The target is the curli assembly protein CsgC from Rhodothermales. Its binding site is made almost entirely of β-strands, which offer backbone hydrogen bonds alongside a mixture of polar and hydrophobic side chains. All structures and binding outcomes described here are computed, and none comes from measurement.

Target sequence: MMRLLVLLGALFACMSSPSSLPSRSAQIHVERGATYVLSAVAEADGPARGAYDIEVRRQGAAGSSVARQSGAFELLDAGTRTLSTQSVSAAPGDHIVVSLTVTWADGQISRDALDETVGDAPAR

The starting design is a 67-residue minibinder: GSLYVKLEFIDGEETLIINTDSKPPKPAEEELKDKGVKITLDKDSVTIILDDKNGAKQKVEIPLDLL

Predicted structure:
């Protein structure tokens, strides 16, 4: 009987978890005009490491362009980090597609995307 | 990290590939220039510019502290 009570006490102590998952995000910022200026930004609520992958695609009557950037990054403290700033020519009717994936060292994945036609009302 | 840049066909599309966490030999600047890729080093960033034959271009700016 005494040994069973000790095991139950240890189990209760192990079930005590005070913290939630760390806050991690990734966002595409867009500035629309004759050129689209696109920034990839990672954010964390404390020191963090990760890998990023961003693809920016423009398709239109004058042809297409695609750039894919990837690598590693680190945040030494809570805050934001700009991973990439890209600009593309944007004529009315062009199709702009952007994907951003951040894979954090703790296994979390943050994503953002943009998919729009130049000159149409943007979803955001 | 180190900067790696190439042009590659992916799914039938010419794609500018940029990796900032690779340790390959740096590509020859003249070979990339012949394919319409220009690399400019500034105080705080590296800028990679792709010009195509129709005058359209794509520009990627990378903070040096990512390298």
């Amino acid at each position: 009987m005494m040994r069973l009570l000790v095991l139950l006490g240890a189990l209760f102590a192990c079930m005590s978890s005070p913290s939630s998952l760390p806050s991690r995000s990734a966002q595409i910022h867009v500035e629309r005009g004759a050129t689209y200026v696109l920034s990839a930004v990672a954010e964390a609520d404390g020191p963090a490491r990760g890998a990023y992958d961003i693809e920016v695609r423009r398709q239109g009557a004058a042809g297409s362009s695609v750039a894919r950037q990837s690598g590693a990054f680190e945040l030494l403290d809570a805050g934001t980090r700009t991973l990439s700033t890209q600009s593309v020519s944007a004529a009315p009717g062009d199709h702009i597609v952007v994907s951003l994936t951040v894979t954090w060292a703790d296994g979390q994945i943050s994503r953002d995307a943009l998919d729009e036609t130049v000159g149409d009302a943007p979803a955001r | 990290g180190s900067l790696y840049v190439k042009l590659e066909f992916i799914d039938g599309e010419e794609t500018l590939i940029i990796n900032t966490d690779s340790k390959p030999p740096k590509p020859a600047e003249e070979e990339l220039k012949d394919k319409g890729v220009k690399i400019t080093l500034d105080k705080d960033s590296v800028t990679i510019i792709l010009d195509d034959k129709n005058g359209a271009k794509q520009k990627v700016e990378i903070p040096l502290d990512l390298l």

Two binder strands pair with the target. In strand 2, L16 and I18, followed by the loop residue T20, form backbone hydrogen bonds along target V66, R68 and S70. In strand 5, K59 and E61 pair with target S87 and T85. Each round mutates the reference, the best design so far, and is compared with it. The starting design is the first reference.

Round 1 tests V60T in strand 5, and the predicted effect is strongly negative. Threonine rests against target Q86 as valine does, but nearby binder Q58 loses its packing against target S65 and its hydrogen bond to the V66 backbone. Since the two side chains are similar in size, the likely cause is polarity: a hydroxyl in place of a methyl group may unsettle this part of the interface.

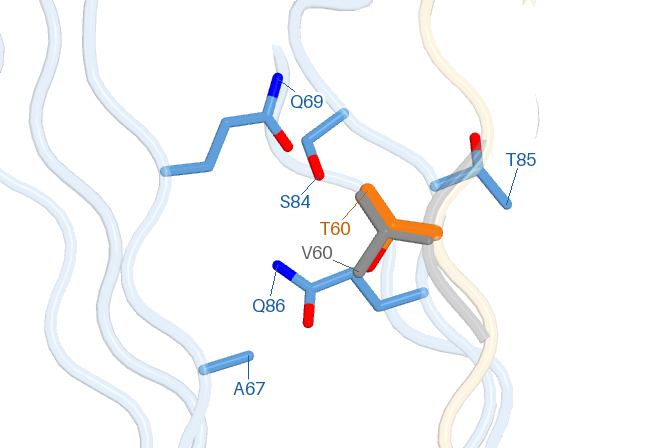
V60T, with the old side chain in gray, the new one in orange, and target A67, Q69, S84, T85 and Q86 in blue. The close-ups each come from a single predicted structure, whose polar contacts are dashed; the text counts only contacts that most of the models share.

In round 2, I18Y/N19H in strand 2 gives a much poorer predicted binder. In the reference, I18 pairs with target R68 and S70 and lies against Q69, while N19 hydrogen-bonds to S70. Neither replacement keeps a stable contact, and the binder shifts so that its S2, Y4 and K6 pair with that target strand instead. The bulkier rings may not fit the original arrangement, though their effects cannot be separated.

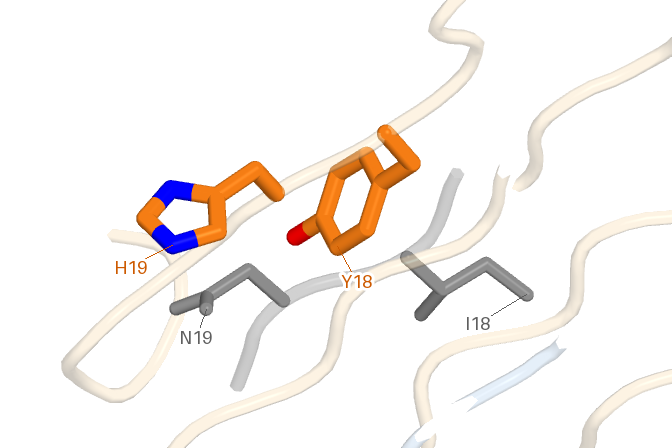
I18Y/N19H, with the old binder superimposed on the new pose.

Round 3 introduces E13K/N54L, with a negative predicted effect. In strand 2, K13 keeps the hydrogen bond to target Q59, but places a positive charge beside R57, where glutamate forms a salt bridge. In the loop, L54 touches target A62 without asparagine's hydrogen bond to its backbone. Charge repulsion and the lost hydrogen bond could both contribute.

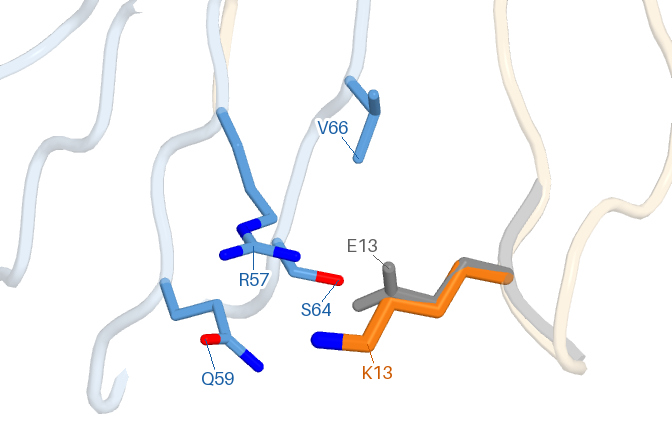
E13K beside target R57, Q59, S64 and V66.

The T15I/T20N variant of round 4 is a poorer predicted binder. Position 15 in strand 2 lies against target V66 with either side chain. N20 retains the backbone pairing with target S70, but lacks threonine's further hydrogen bonds to Y52 and the S70 backbone. Binder E13 also loses its bond to Q59, and binder D21 its contact with A72. The contacts point toward the missing hydroxyl of T20, without excluding a cost from T15I.

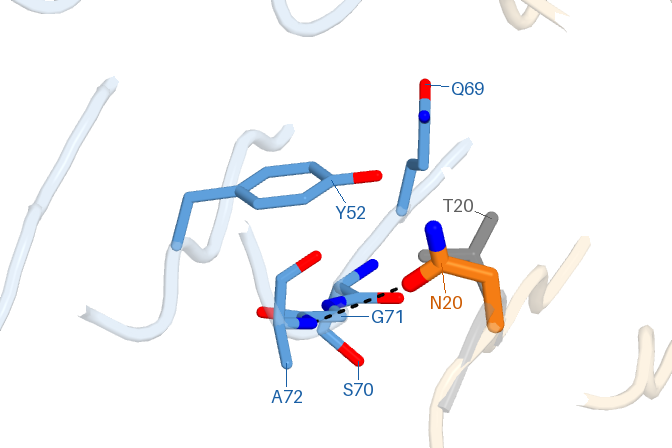
T20N among target Y52, Q69, S70, G71 and A72.

Round 5 lengthens an acidic loop residue with D21E, and the predicted effect is negative. Aspartate and glutamate both sit against target G71 and A72 and carry the same charge, so the contacts do not explain the difference.

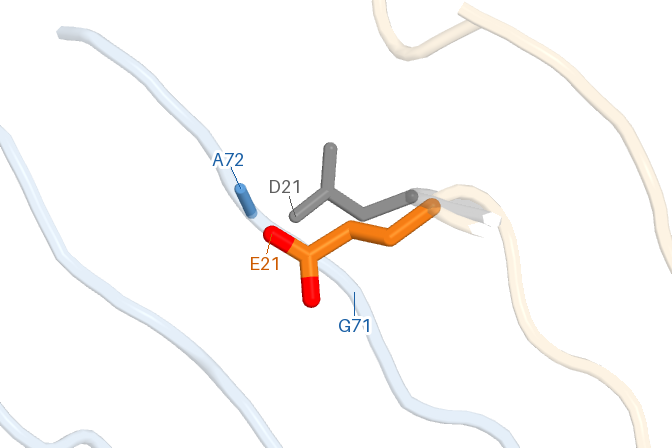
D21E next to target G71 and A72.

With L66W, round 6 produces a far poorer predicted binder. The leucine, in the binder's C-terminal loop, nestles against target F73 and L83. Tryptophan lies along T82, L83 and S84 instead, and neighbouring binder D65 loses both its salt bridge and its backbone hydrogen bond to target R81. The indole is probably too large for the leucine's place and displaces the end of the chain.

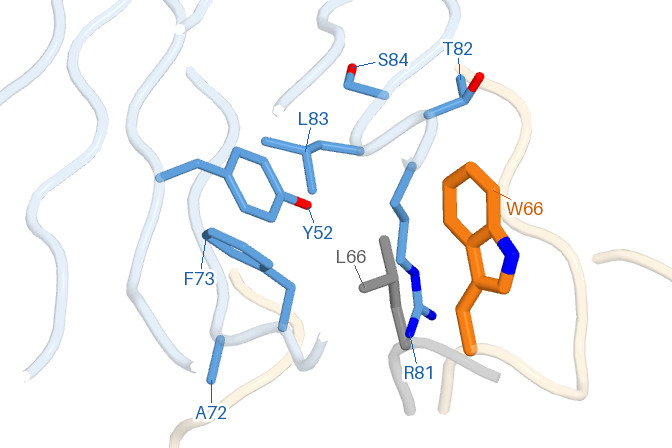
L66W with target F73, R81, T82, L83 and S84 among the surrounding residues.

Round 7 combines D11N/K59I, and the predicted effect is positive. Loop position 11 has no lasting contact with the target before or after, and position 59 in strand 5 keeps its backbone pairing with target S87. The contacts therefore leave the gain unexplained. The β-branched isoleucine may stabilize the strand, but neither mutation is tested alone. Both are carried forward in the new reference.

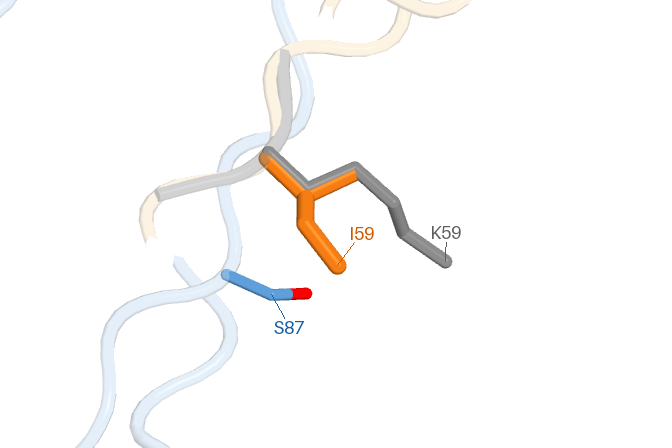
K59I opposite target S87.

Round 8 applies D21E to this reference and again yields a poorer predicted binder. Contact with target G71 and A72 is preserved. Elsewhere, binder D52 gains a salt bridge to target R58 and binder N54 settles against A62, with no net benefit. The same result in two backgrounds suggests that the loop prefers the shorter acid.

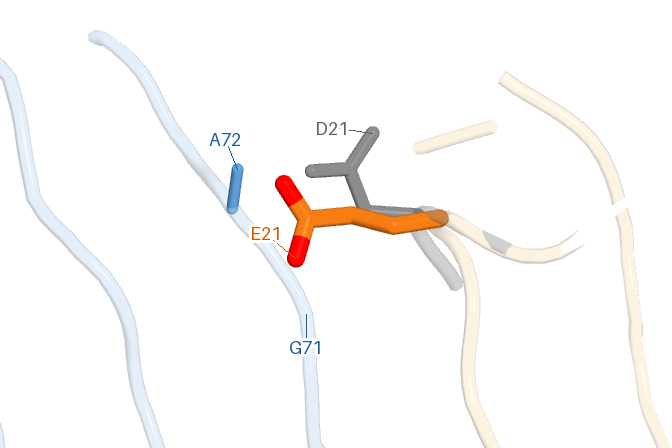
D21E alongside target G71 and A72.

For I18V/D65S in round 9, the predicted effect is negative. V18 keeps the strand pairing and the contact with target Q69, while S65 still hydrogen-bonds to target R81 but cannot form a salt bridge. Binder I62 also parts from Q69, and binder L66 from F73. Either the smaller hydrophobic side chain or the missing charge could loosen this region.

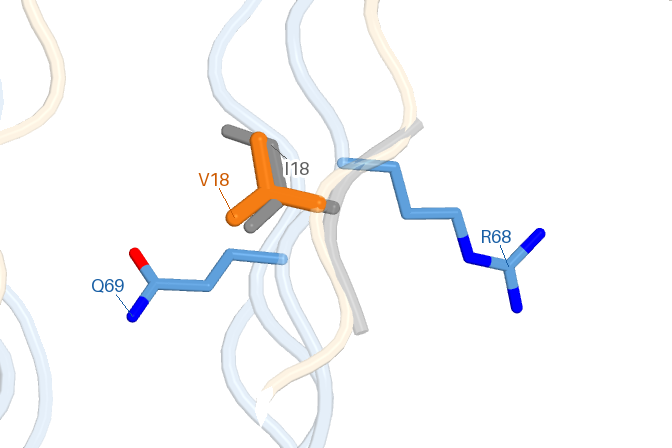
I18V near target R68 and Q69.

Round 10 makes the mutation L16M, whose predicted effect is roughly neutral. Like leucine, methionine pairs through its backbone with target V66 and R68 and leans on A67. This strand 2 position seems to accept another hydrophobic side chain of similar size. The reference keeps its leucine.

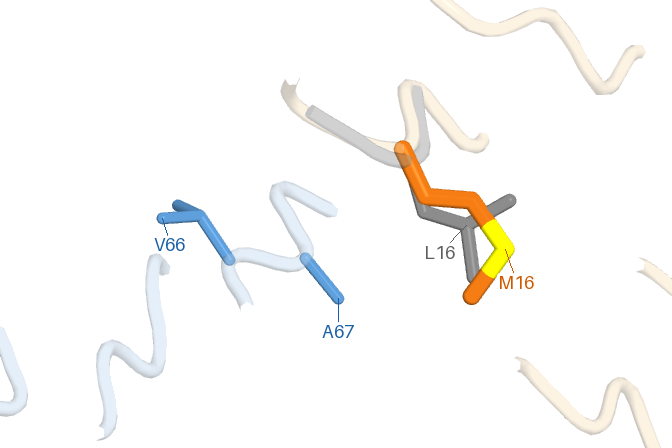
L16M beside target V66 and A67.

A poorer predicted binder results from N54F/E61D in round 11. F54 lies against target A62 but gives up the hydrogen bond to its backbone, as leucine does in round 3. D61 still pairs with target T85, although aspartate is generally less suited to β-strands than glutamate. Either change is a plausible source of the loss.

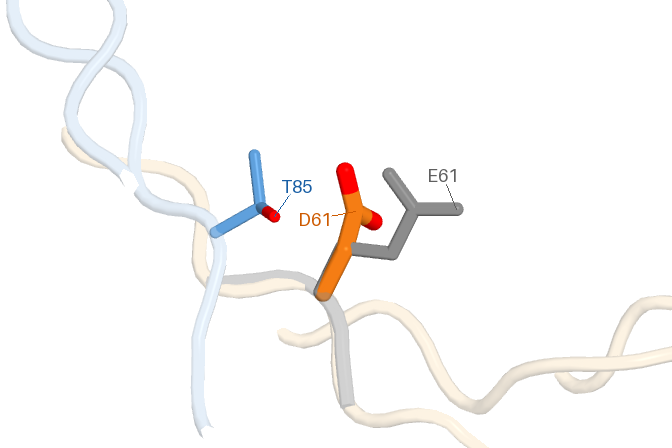
E61D opposite target T85.

Round 12 places two aspartates in strand 2 with L16D/N19D, and the predicted effect is strongly negative. The binder adopts a different pose, in which neither residue engages the target consistently. Position 16 loses its pairing with target V66 and R68 and its packing against A67, and position 19 its bond to S70. Given that methionine is tolerated at 16, the cost of burying a charge there is a reasonable explanation, but N19D may share responsibility.

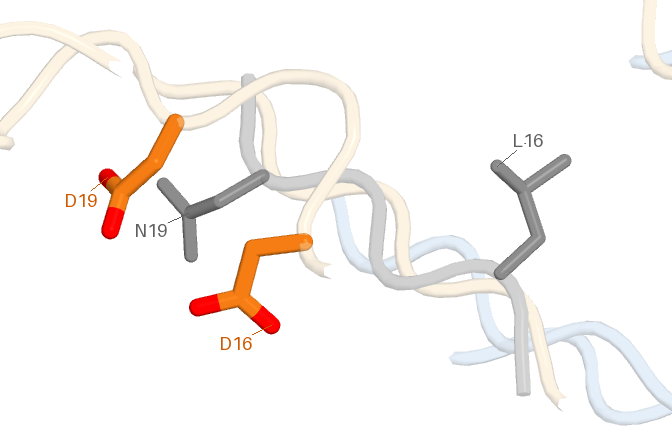
L16D/N19D, with the old binder overlaid on the new pose.

In round 13, Q58I/V60T in strand 5 makes a poorer predicted binder. I58 fits against target S65, V66, A67 and V88, but cannot reproduce glutamine's hydrogen bonds to S65, Q86 and the backbone of V56 and V66. T60 still touches Q86. Because V60T is unfavourable by itself in round 1, this result does not establish what the glutamine's hydrogen bonds are worth.

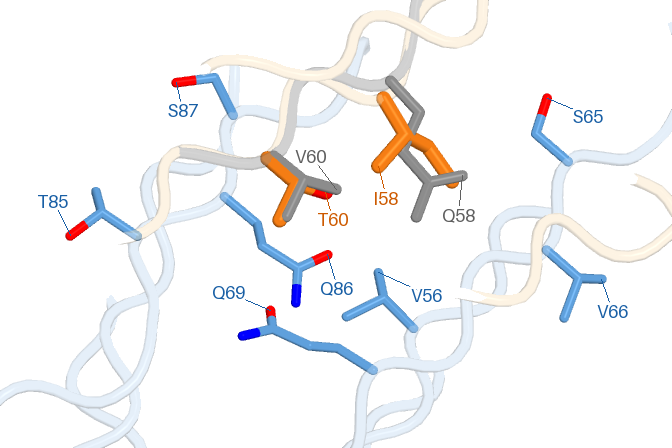
Q58I/V60T among target V56, S65, V66, Q69, T85, Q86 and S87.

Round 14 changes a loop residue with P24E, giving a better predicted binder. Neither proline nor glutamate makes a persistent contact with the target, so no direct interaction accounts for the gain. The loop may benefit from a freer backbone, or the added negative charge may complement the site's arginines at a distance. P24E joins the reference.

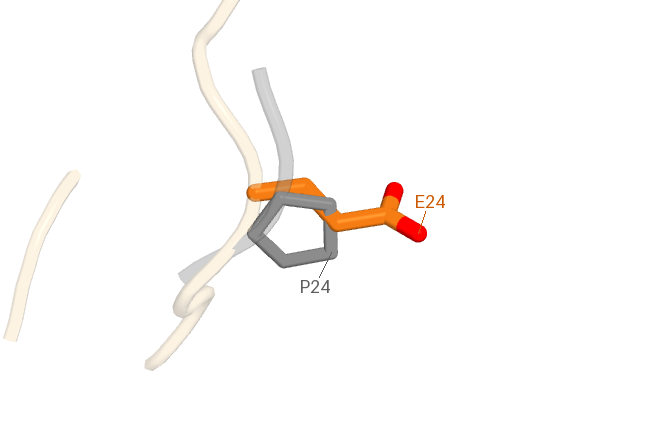
P24E in a loop of the binder.

The mutations of round 15 are F9E/E14P, and their predicted effect is positive. Position 9 in strand 1 has no regular target contact in either form. In strand 2, E14 only grazes target V66, whereas P14 forms a backbone hydrogen bond with it, necessarily through its carbonyl, since proline has no amide hydrogen. Binder E13 also gains packing against target S64, and binder Q58 against V66. Proline may hold the backbone in a shape that extends the pairing, though a contribution from F9E cannot be excluded. Both mutations enter the reference.

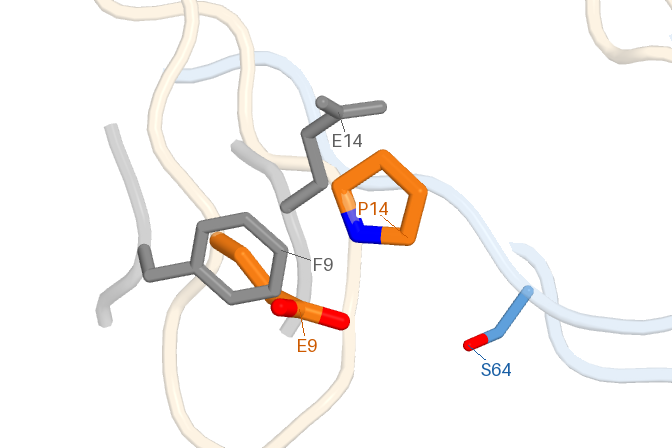
F9E/E14P, shown with target S64.

Round 16 tries I18N/E61L, which gives a far poorer predicted binder. The complex can no longer be modelled with confidence, so there are no new contacts to interpret. In the reference, both positions pair with target strands, and I18 also rests on target Q69. Replacing it with a polar residue of low strand propensity could undermine strand 2, but the part played by E61L is unresolved.

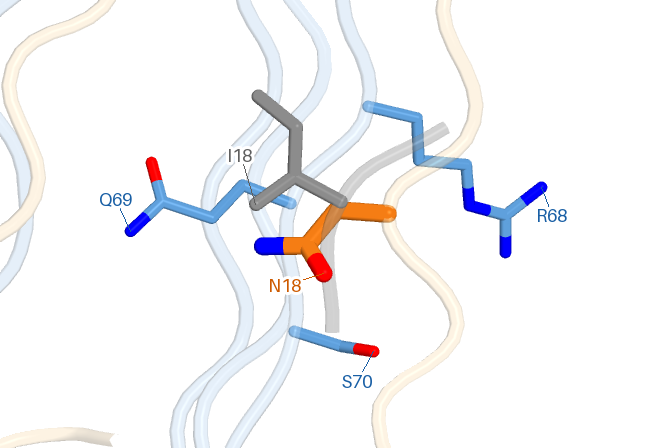
I18N with target R68, Q69 and S70.

Round 17 reverses a charge with E61K, and predicted binding is essentially unchanged. Lysine maintains the backbone pairing with target T85, which suggests that this strand 5 position contributes mainly through its main chain and is little affected by the sign of its charge. The reference retains E61.

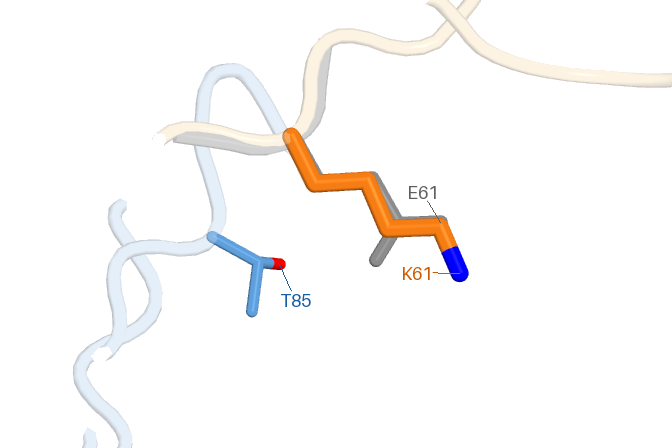
E61K across from target T85.

In round 18, T20L/L50F has a negative predicted effect. L20 keeps the backbone pairing with target S70 but loses threonine's other hydrogen bonds, to Y52 and the S70 backbone, and binder D21 comes away from G71 and A72. In strand 4, F50 packs against target S65, which leucine scarcely reaches, while binder Q58 loses its packing against V66. The parallel with round 4 suggests that the threonine hydroxyl matters, although both rounds include a second mutation.

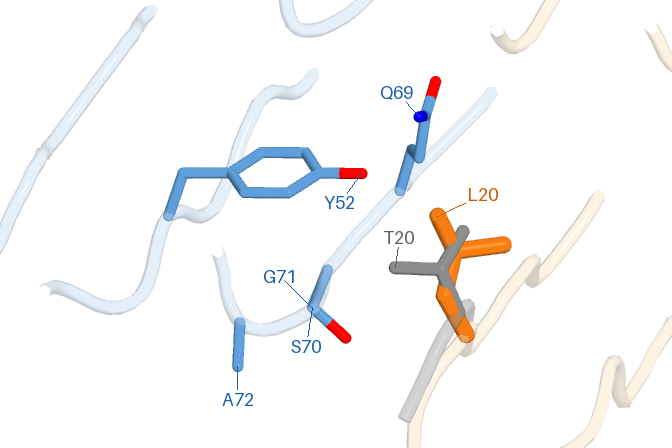
T20L among target Y52, Q69, S70, G71 and A72.

The best design overall is the reference established in round 15. It carries F9E/D11N/E14P/P24E/K59I, has a confidently modelled interface, and is a far better predicted binder than the starting design.

Final sequence: GSLYVKLEEINGEPTLIINTDSKEPKPAEEELKDKGVKITLDKDSVTIILDDKNGAKQIVEIPLDLL

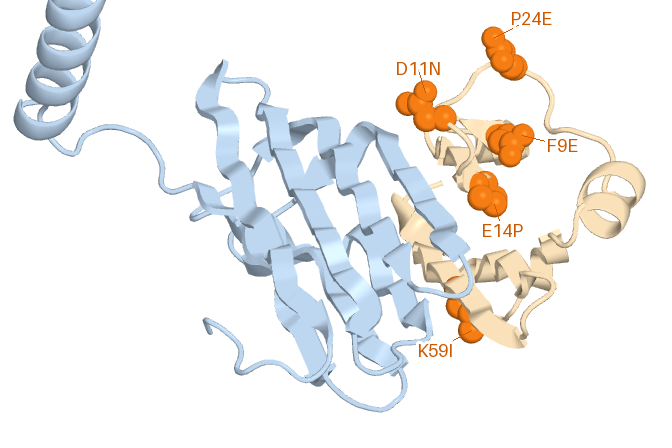
The final complex, with the target in pale blue, the binder in pale orange, and the side chains that differ from the start as orange spheres.

The predictions favour a binder that pairs with two target strands at once. Binder positions 14, 16, 18 and 20 run along target V66 to S70, and positions 57, 59 and 61 pair with S89, S87 and T85. Within this frame they favour moderately sized hydrophobic side chains: leucine or methionine at 16 against target A67, isoleucine at 18 and 62 against Q69, valine at 60 against Q86, and leucine at 66 against F73 and L83.

Around these, the best predicted design meets target R57, R58 and R81 with the acidic binder residues E13, D52 and D65. It keeps the hydrogen-bonding side chains of T20, N54 and Q58, whose individual value is inferred and never isolated, and the short aspartate at 21. Position 61 accepts glutamate or lysine. The predicted gains come from mutations at positions that meet the target through their backbone or make no stable contact, including proline at 14, isoleucine at 59 and glutamate at 24.

The predictions disfavour threonine at 60, tryptophan at 66 and glutamate at 21. On the weaker evidence of paired mutations, they also argue against charged, polar or bulky replacements at 16 and 18, a positive charge facing target R57, and trading the hydrogen bonds at 20 or 54 for hydrophobic bulk.